Target, a Cu-Zn family superoxide dismutase from Actinomycetes: MHLLMAFALAASFAPAPGELISYDERVPAGARATVMVLPVAGRTAVALRVTGLLPHRDYGTHAHVNPCGPKPEDAGPHYQNVPDPVSPSTDPSFANPRNEIWLDFTTDGRGRGIAHTVVPWQFTDRRANSIVLHAERTHTEPGHAGTAGARLGCLTVRF

Starting design, an 88-residue minibinder: MSKKKRKKITKQYLESFDFIILLYTMLIDNDAVSKEDKKALKKQLKEANKLKKKFKKNPDKDFNPDEVFDFLYNFLDAVFDIAERAAK

The two are predicted to dock like this:
Amino acid sequence: MHLLMAFALAASFAPAPGELISYDERVPAGARATVMVLPVAGRTAVALRVTGLLPHRDYGTHAHVNPCGPKPEDAGPHYQNVPDPVSPSTDPSFANPRNEIWLDFTTDGRGRGIAHTVVPWQFTDRRANSIVLHAERTHTEPGHAGTAGARLGCLTVRF
Amino acid sequence: MSKKKRKKITKQYLESFDFIILLYTMLIDNDAVSKEDKKALKKQLKEANKLKKKFKKNPDKDFNPDEVFDFLYNFLDAVFDIAERAAK
């Protein structure tokens, strides 16, 4: 059996579903997310499906360094392919959708959302370990780049 | 809707079609995906390409953002379901 090859391909395509840890009522109890992470020819494709959120609402969403914990800050900072030496990172040359994984979405009338992105790099030694939903769409202007307000929910996902 | 906003939304939807086409292509080529699921993916890939072409040709004429969202959501939802089956 082609166990090694089949295992590697299945792990590459395996969706990571789960209930979101909620830090705020804007992520209702029972809300769920599924993340799929696919390495593609020197790039990384990421897809997100979310259900059970508030309807007609924007959520800023990013990959974060650490797994989720009981506190919103436990997930740590945004994962960056090229780390910003300055923390918190709000310089748009680092906090941008090519260097970070941004999965902003707007929910429909049923509280469903989808997002996707392709970043021009692949994970090597360092990995992202969560996604975090924020109260606002991700800002892009200098001094505020990458910010999206309060952390509302989290799913532990090893990218 | 303003011309600037319409251009931005059109670009976003075309990128979403391209992303979905990529995912479908990858799953069709994956040996862990069943023959039955590959057949469904090939049919849906044809639909996605057809809708992308139609949308690219006349993005303003038959544009309905809610209708396009439903198409994109359903296409992506099918990818997740098939990927979950293939991972078992």

The site is a sheet of target strands bearing hydrophobic M36, L38, A47 and I114, along with H116 and positively charged R49 and R112. Target F13 and P15 lie on an adjoining helix and loop. The binder meets this surface with helices 1 and 3. All structures and binding outcomes here are computational estimates, and none has been measured.

Each variant is made from and compared with the template, the best design so far. All mutations are in the binder.

## Variant 1

F69H with Y73E is predicted to leave binding about unchanged. H69 loses the phenylalanine's packing on target D108 and I114, while E73 keeps I114 but leaves R49 and R112. The pose shifts and binder F19, L23 and L76 gain hydrophobic contacts, which may offset the losses. The starting design remains the template.

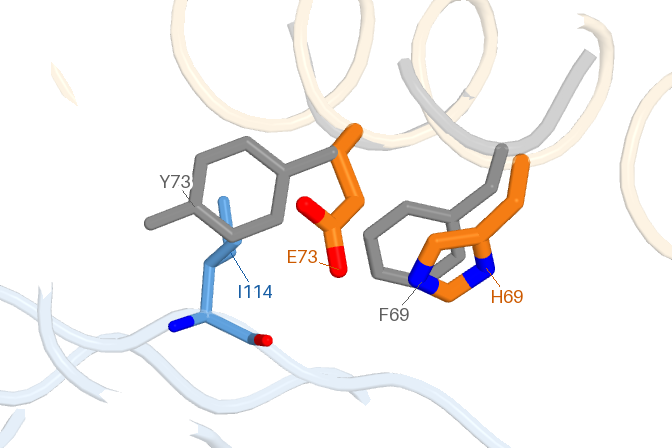
Y73E and F69H near target I114, with the old binder laid onto the new pose, old side chains in gray, new ones in orange and target residues in blue. Each close-up shows one of several predicted models, with close polar atoms joined by dashes; the text goes by what most predictions agree on, which may be fewer bonds.

## Variant 2

F19I and F80R together are expected to reduce affinity. I19 still reaches target H116 and V118 but leaves A45, V46 and A47. F80 lay across target P15, T34, M36 and A47 through R49, whereas R80 only grazes P17 in a shifted pose. A positive side chain probably suits this largely hydrophobic patch poorly, especially beside target R49.

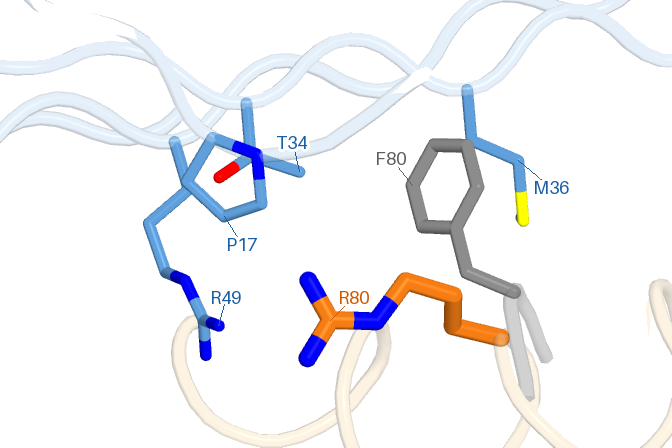
F80R with target P17, T34, M36 and R49, the old binder overlaid on the new pose.

## Variant 3

Predicted binding diminishes sharply with L23G, Y73L and E84R. No reliable pose emerges, so only the old contacts offer clues. Glycine removes the side chain that covered target M36 and L38, leucine replaces the ring against R49, R112 and I114, and arginine reverses a charge that paired with R49. Any of these could contribute.

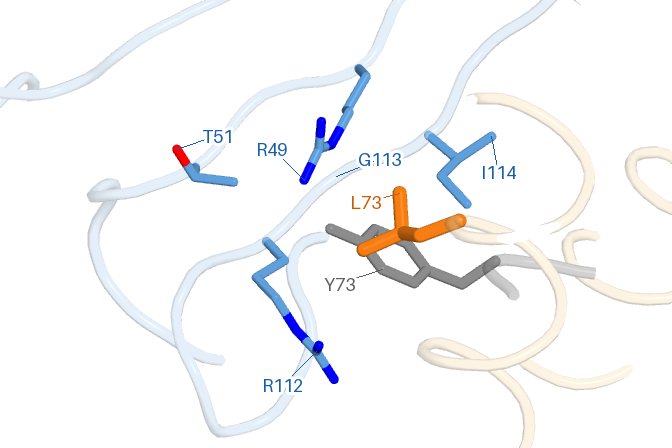
Y73L with target R49, T51, R112, G113 and I114.

## Variant 4

The pair L23W and D77Y is expected to reduce affinity greatly. W23 keeps target L38 but trades M36 for F13 and A45. Y77 gives up the salt bridge to target R49 and scarcely reaches P15. The added bulk may be what moves the pose, which also brings like charges together, including binder K8 and target R137.

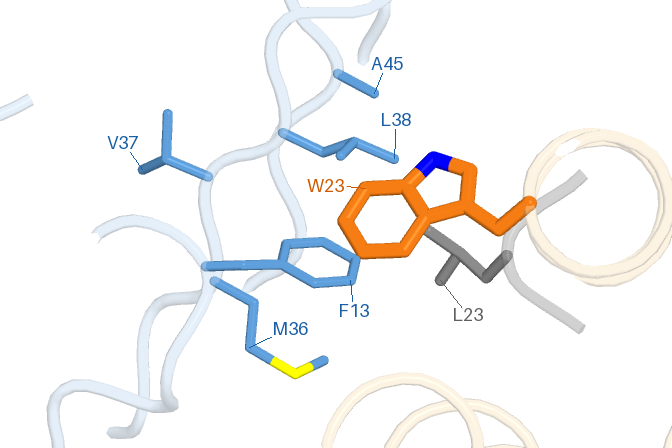
L23W among target F13, M36, L38 and A45.

## Variant 5

Combining F19V, L27S, F69L and A83K is predicted to diminish binding markedly. Of the phenylalanine's broad target patch, V19 retains only H116, and S27 lets go of F13. L69 preserves the contacts with target D108 and I114, while K83 moves from P15 to M36 as the pose shifts. Reduced hydrophobic coverage by helix 1 is a plausible cause.

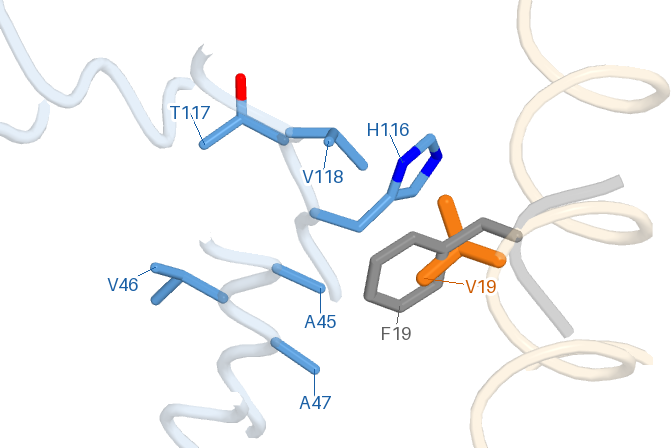
F19V with target A45 to A47 and H116 to V118.

## Variant 6

Little change in affinity is expected from D77E with A87P. The longer E77 keeps the salt bridge to target R49 and also packs against it. P87 loses target A14, and binder N30 slips off F13. Gains and losses may cancel, and the template stays as it is.

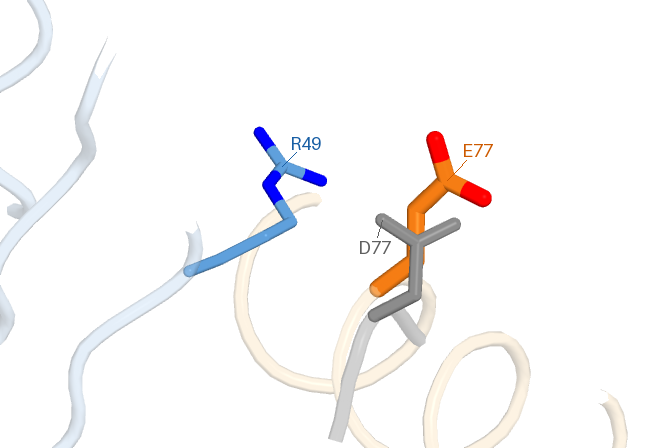
D77E beside target R49.

## Variant 7

F19H, M26Y, N30M and L72W are predicted to diminish binding. H19 hydrogen-bonds to target H116 but leaves A45 through A47. Y26 keeps target V40 and exchanges F13 and L38 for L9. M30 stays on target F13, and W72 packs on I114, which leucine hardly reached. These additions apparently do not make up for the lost hydrophobic packing.

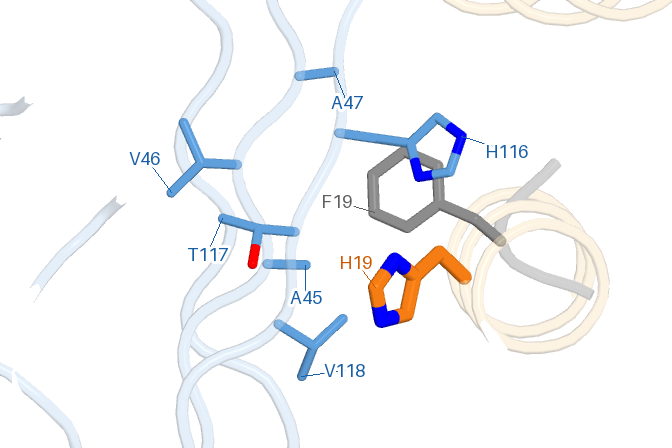
F19H alongside target A45 to A47 and H116 to V118.

## Variant 8

A large reduction in affinity is expected for E15D, S16L, L23F and Y73V. The variant has no dependable pose. E15 had little contact to lose, but leucine cannot reproduce the S16 side chain's hydrogen bonding to target H116. F23 may crowd target M36 and L38, and V73 offers R49, R112 and I114 much less surface than tyrosine does.

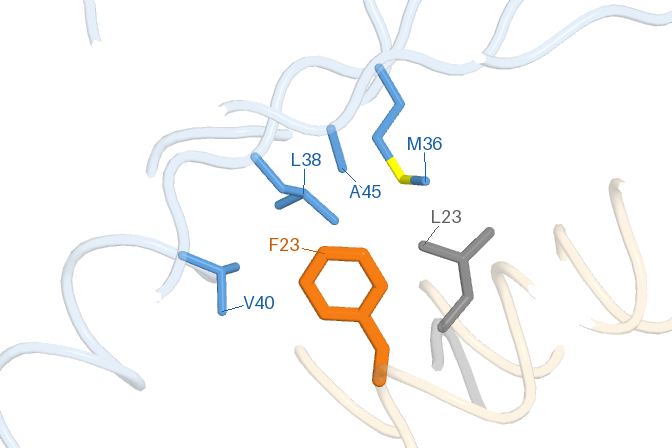
L23F with target M36, L38, V40 and A45.

## Variant 9

Y73F with D77E is predicted to boost binding. F73 keeps the ring against target R49, R112 and I114 and adds T51, so the hydroxyl seems dispensable. E77 again both packs on and pairs with target R49. Since D77E gave no net gain alongside A87P, Y73F may be the main contributor, though neither is tested alone. Both mutations enter the template.

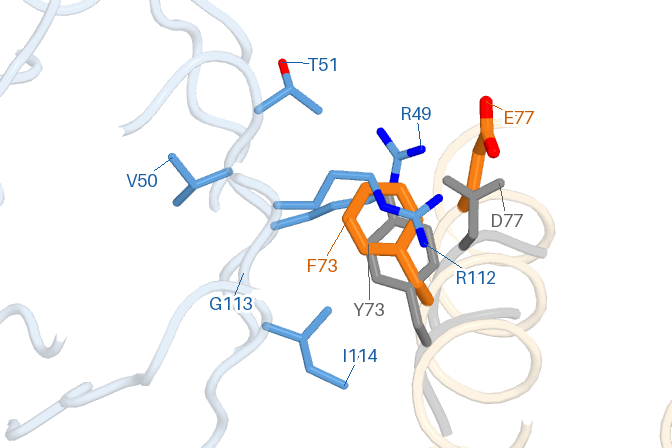
Y73F and D77E with target R49, T51, R112 and I114.

## Variant 10

Q12G, E15K, N30H and L41A are together expected to enhance affinity. Positions 12 and 41 make no lasting target contact before or after, K15 only brushes target H116 as glutamate did, and H30 takes over the packing on F13. Elsewhere, binder F73 gains a backbone hydrogen bond to target R49, and V79 meets M36. The mutated residues' own contacts do not explain the gain. All four are carried forward.

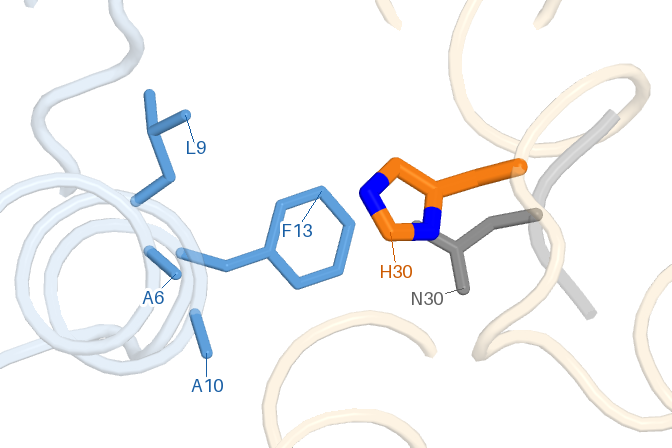
N30H near target A6, L9, A10 and F13.

## Variant 11

With F19Y, M26L, F69H and E77L, predicted binding diminishes steeply. Y19 hydrogen-bonds to the backbone of target V46 but leaves A45 and A47. L26 loses target V40, and H69 keeps only D108 from a patch that also includes R112, G113 and I114. L77 still packs on target R49 but cannot form the salt bridge, and the F73 backbone bond disappears. F69H was tolerated in variant 1, so the other mutations or the changed template probably matter.

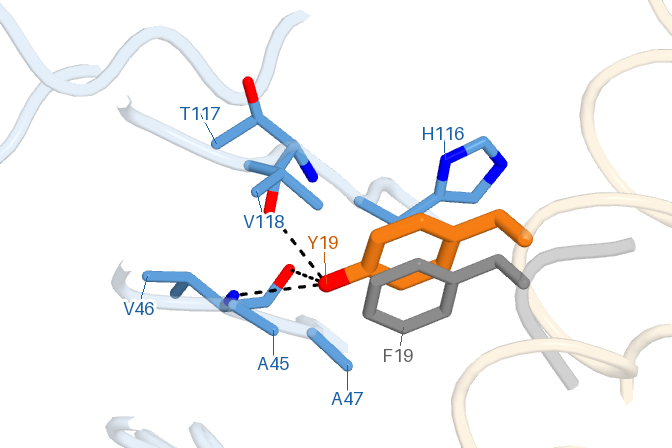
F19Y facing target A45 to A47 and H116 to V118.

## Variant 12

F69L, L76V and A83L are expected to reduce affinity severely. No pose is predicted with confidence. The first two shrink side chains that cover target I114. The third enlarges an alanine already in contact with target F13, P15 and M36, where there may be little spare room.

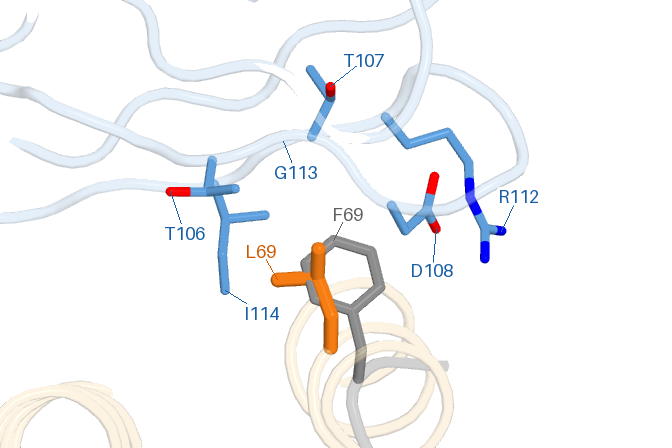
F69L with target D108, R112, G113 and I114.

## Variant 13

L76W plus F80Y is predicted to diminish binding substantially. W76 extends from target I114 to A47 and H116. Y80 retains most of the phenylalanine's contacts but hydrogen-bonds to the backbone of target A47 in place of packing on it. Binder F73 loses its backbone bond to target R49. The larger side chains may disturb the seating of helix 3, and the new contacts bring no net benefit.

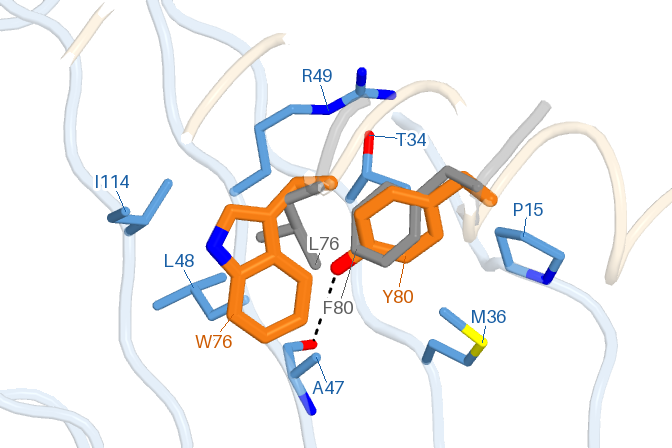
F80Y and L76W with target P15, T34, M36, A47, R49 and I114.

## Variant 14

Expected affinity is greatly reduced by F19L, F69I, L72M and A87I. The pose is too uncertain for new contacts to be assigned. The variant removes the rings on the target H116 and I114 patches, alters the marginal contact at position 72, and adds bulk where A87 met target A14. Losing both rings is a likely but unproven cause.

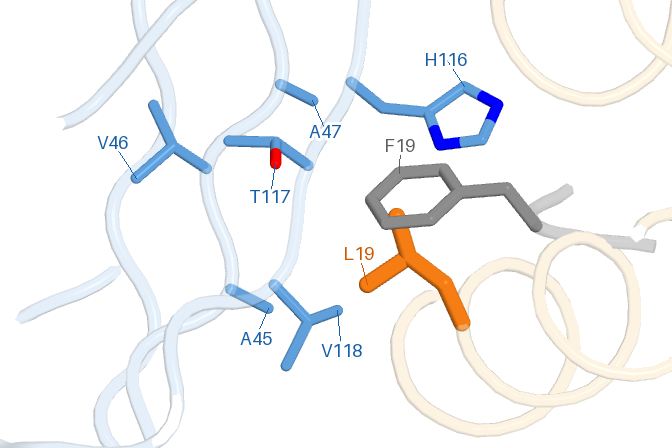
F19L with target A45 to A47 and H116 to V118.

## Variant 15

S16T, L22M and P59A are predicted to boost binding. T16 preserves the hydrogen bond to target H116 and adds packing, plausibly through its extra methyl group. M22 just reaches target A45, where leucine had no steady contact, and loop position 59 remains out of contact. S16T offers the clearest explanation, although it is not isolated. This variant becomes the template.

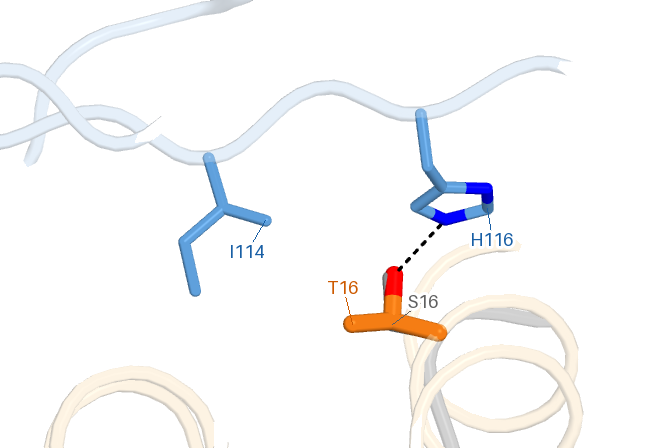
S16T beside target I114 and H116.

## Variant 16

A32N, D66E and E84H are expected to reduce affinity considerably. Position 32 stays clear of the target. D66 only skimmed target D108 and G109, but the longer E66 brings its negative charge close to D108. H84 leaves target P15 and merely grazes F13, while binder A83 loses both. Repulsion at one end of helix 3 and poorer packing at the other could both contribute.

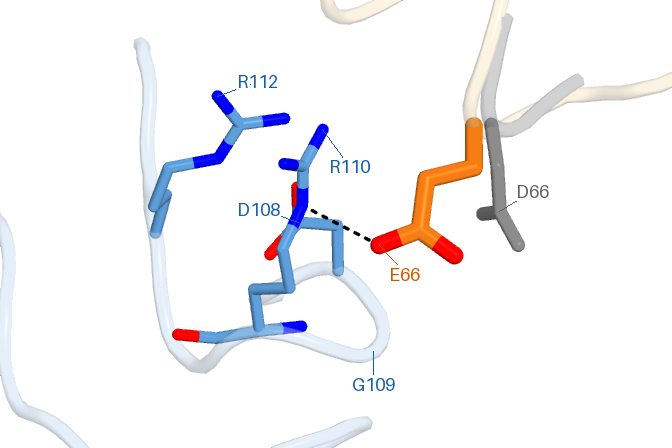
D66E near target D108, G109, R110 and R112.

## What the target wants

The best design overall is variant 15, which carries Q12G, E15K, S16T, L22M, N30H, L41A, P59A, Y73F and D77E. It has a confidently modelled interface and is predicted to bind far better than the starting design.

Final sequence: MSKKKRKKITKGYLKTFDFIIMLYTMLIDHDAVSKEDKKAAKKQLKEANKLKKKFKKNADKDFNPDEVFDFLFNFLEAVFDIAERAAK

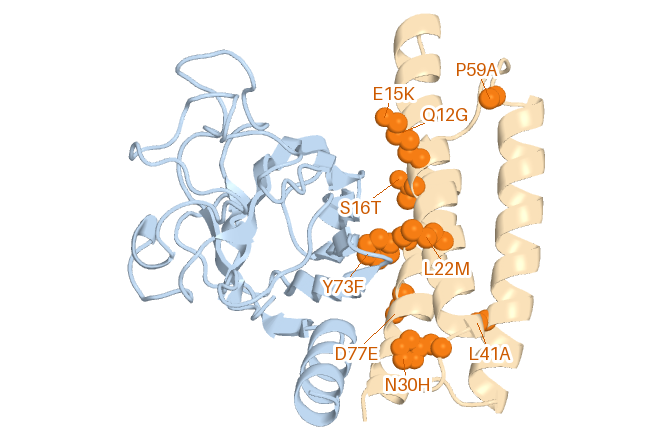
The final complex, with the target in pale blue, the binder in pale orange and side chains that differ from the start as orange spheres.

Every variant combines mutations, so preferences at single positions are inferences. On binder helix 1, the predictions favor phenylalanine at 19, over target A45, A47, H116 and V118, and a small hydroxyl-bearing residue at 16, with threonine both bonding to and packing on H116. Binder M26 covers target L38 and V40, while L27 and H30 meet F13.

On helix 3, they favor phenylalanine at 73 against target R49, T51, R112 and I114, and at 80 across P15, T34, M36, A47 and R49. Binder F69 and a medium-sized L76 add cover on target I114, though position 69 tolerates histidine in one shifted pose. Acidic residues suit positions 70 and 77, where D70 pairs with target R110 and R112, and E77 with R49. Small A83 and neighboring E84 fit against target P15.

The predictions disfavor replacing binder F19, F80 or L23, even though L23 is not among the final contacts. They also weigh against added bulk at 76 or 83, removing the acid at 77, and extending a negative charge toward target D108. Variants that trade hydrophobic packing for a new hydrogen bond fare poorly, whereas the predicted gains come with existing contacts preserved and a little packing added.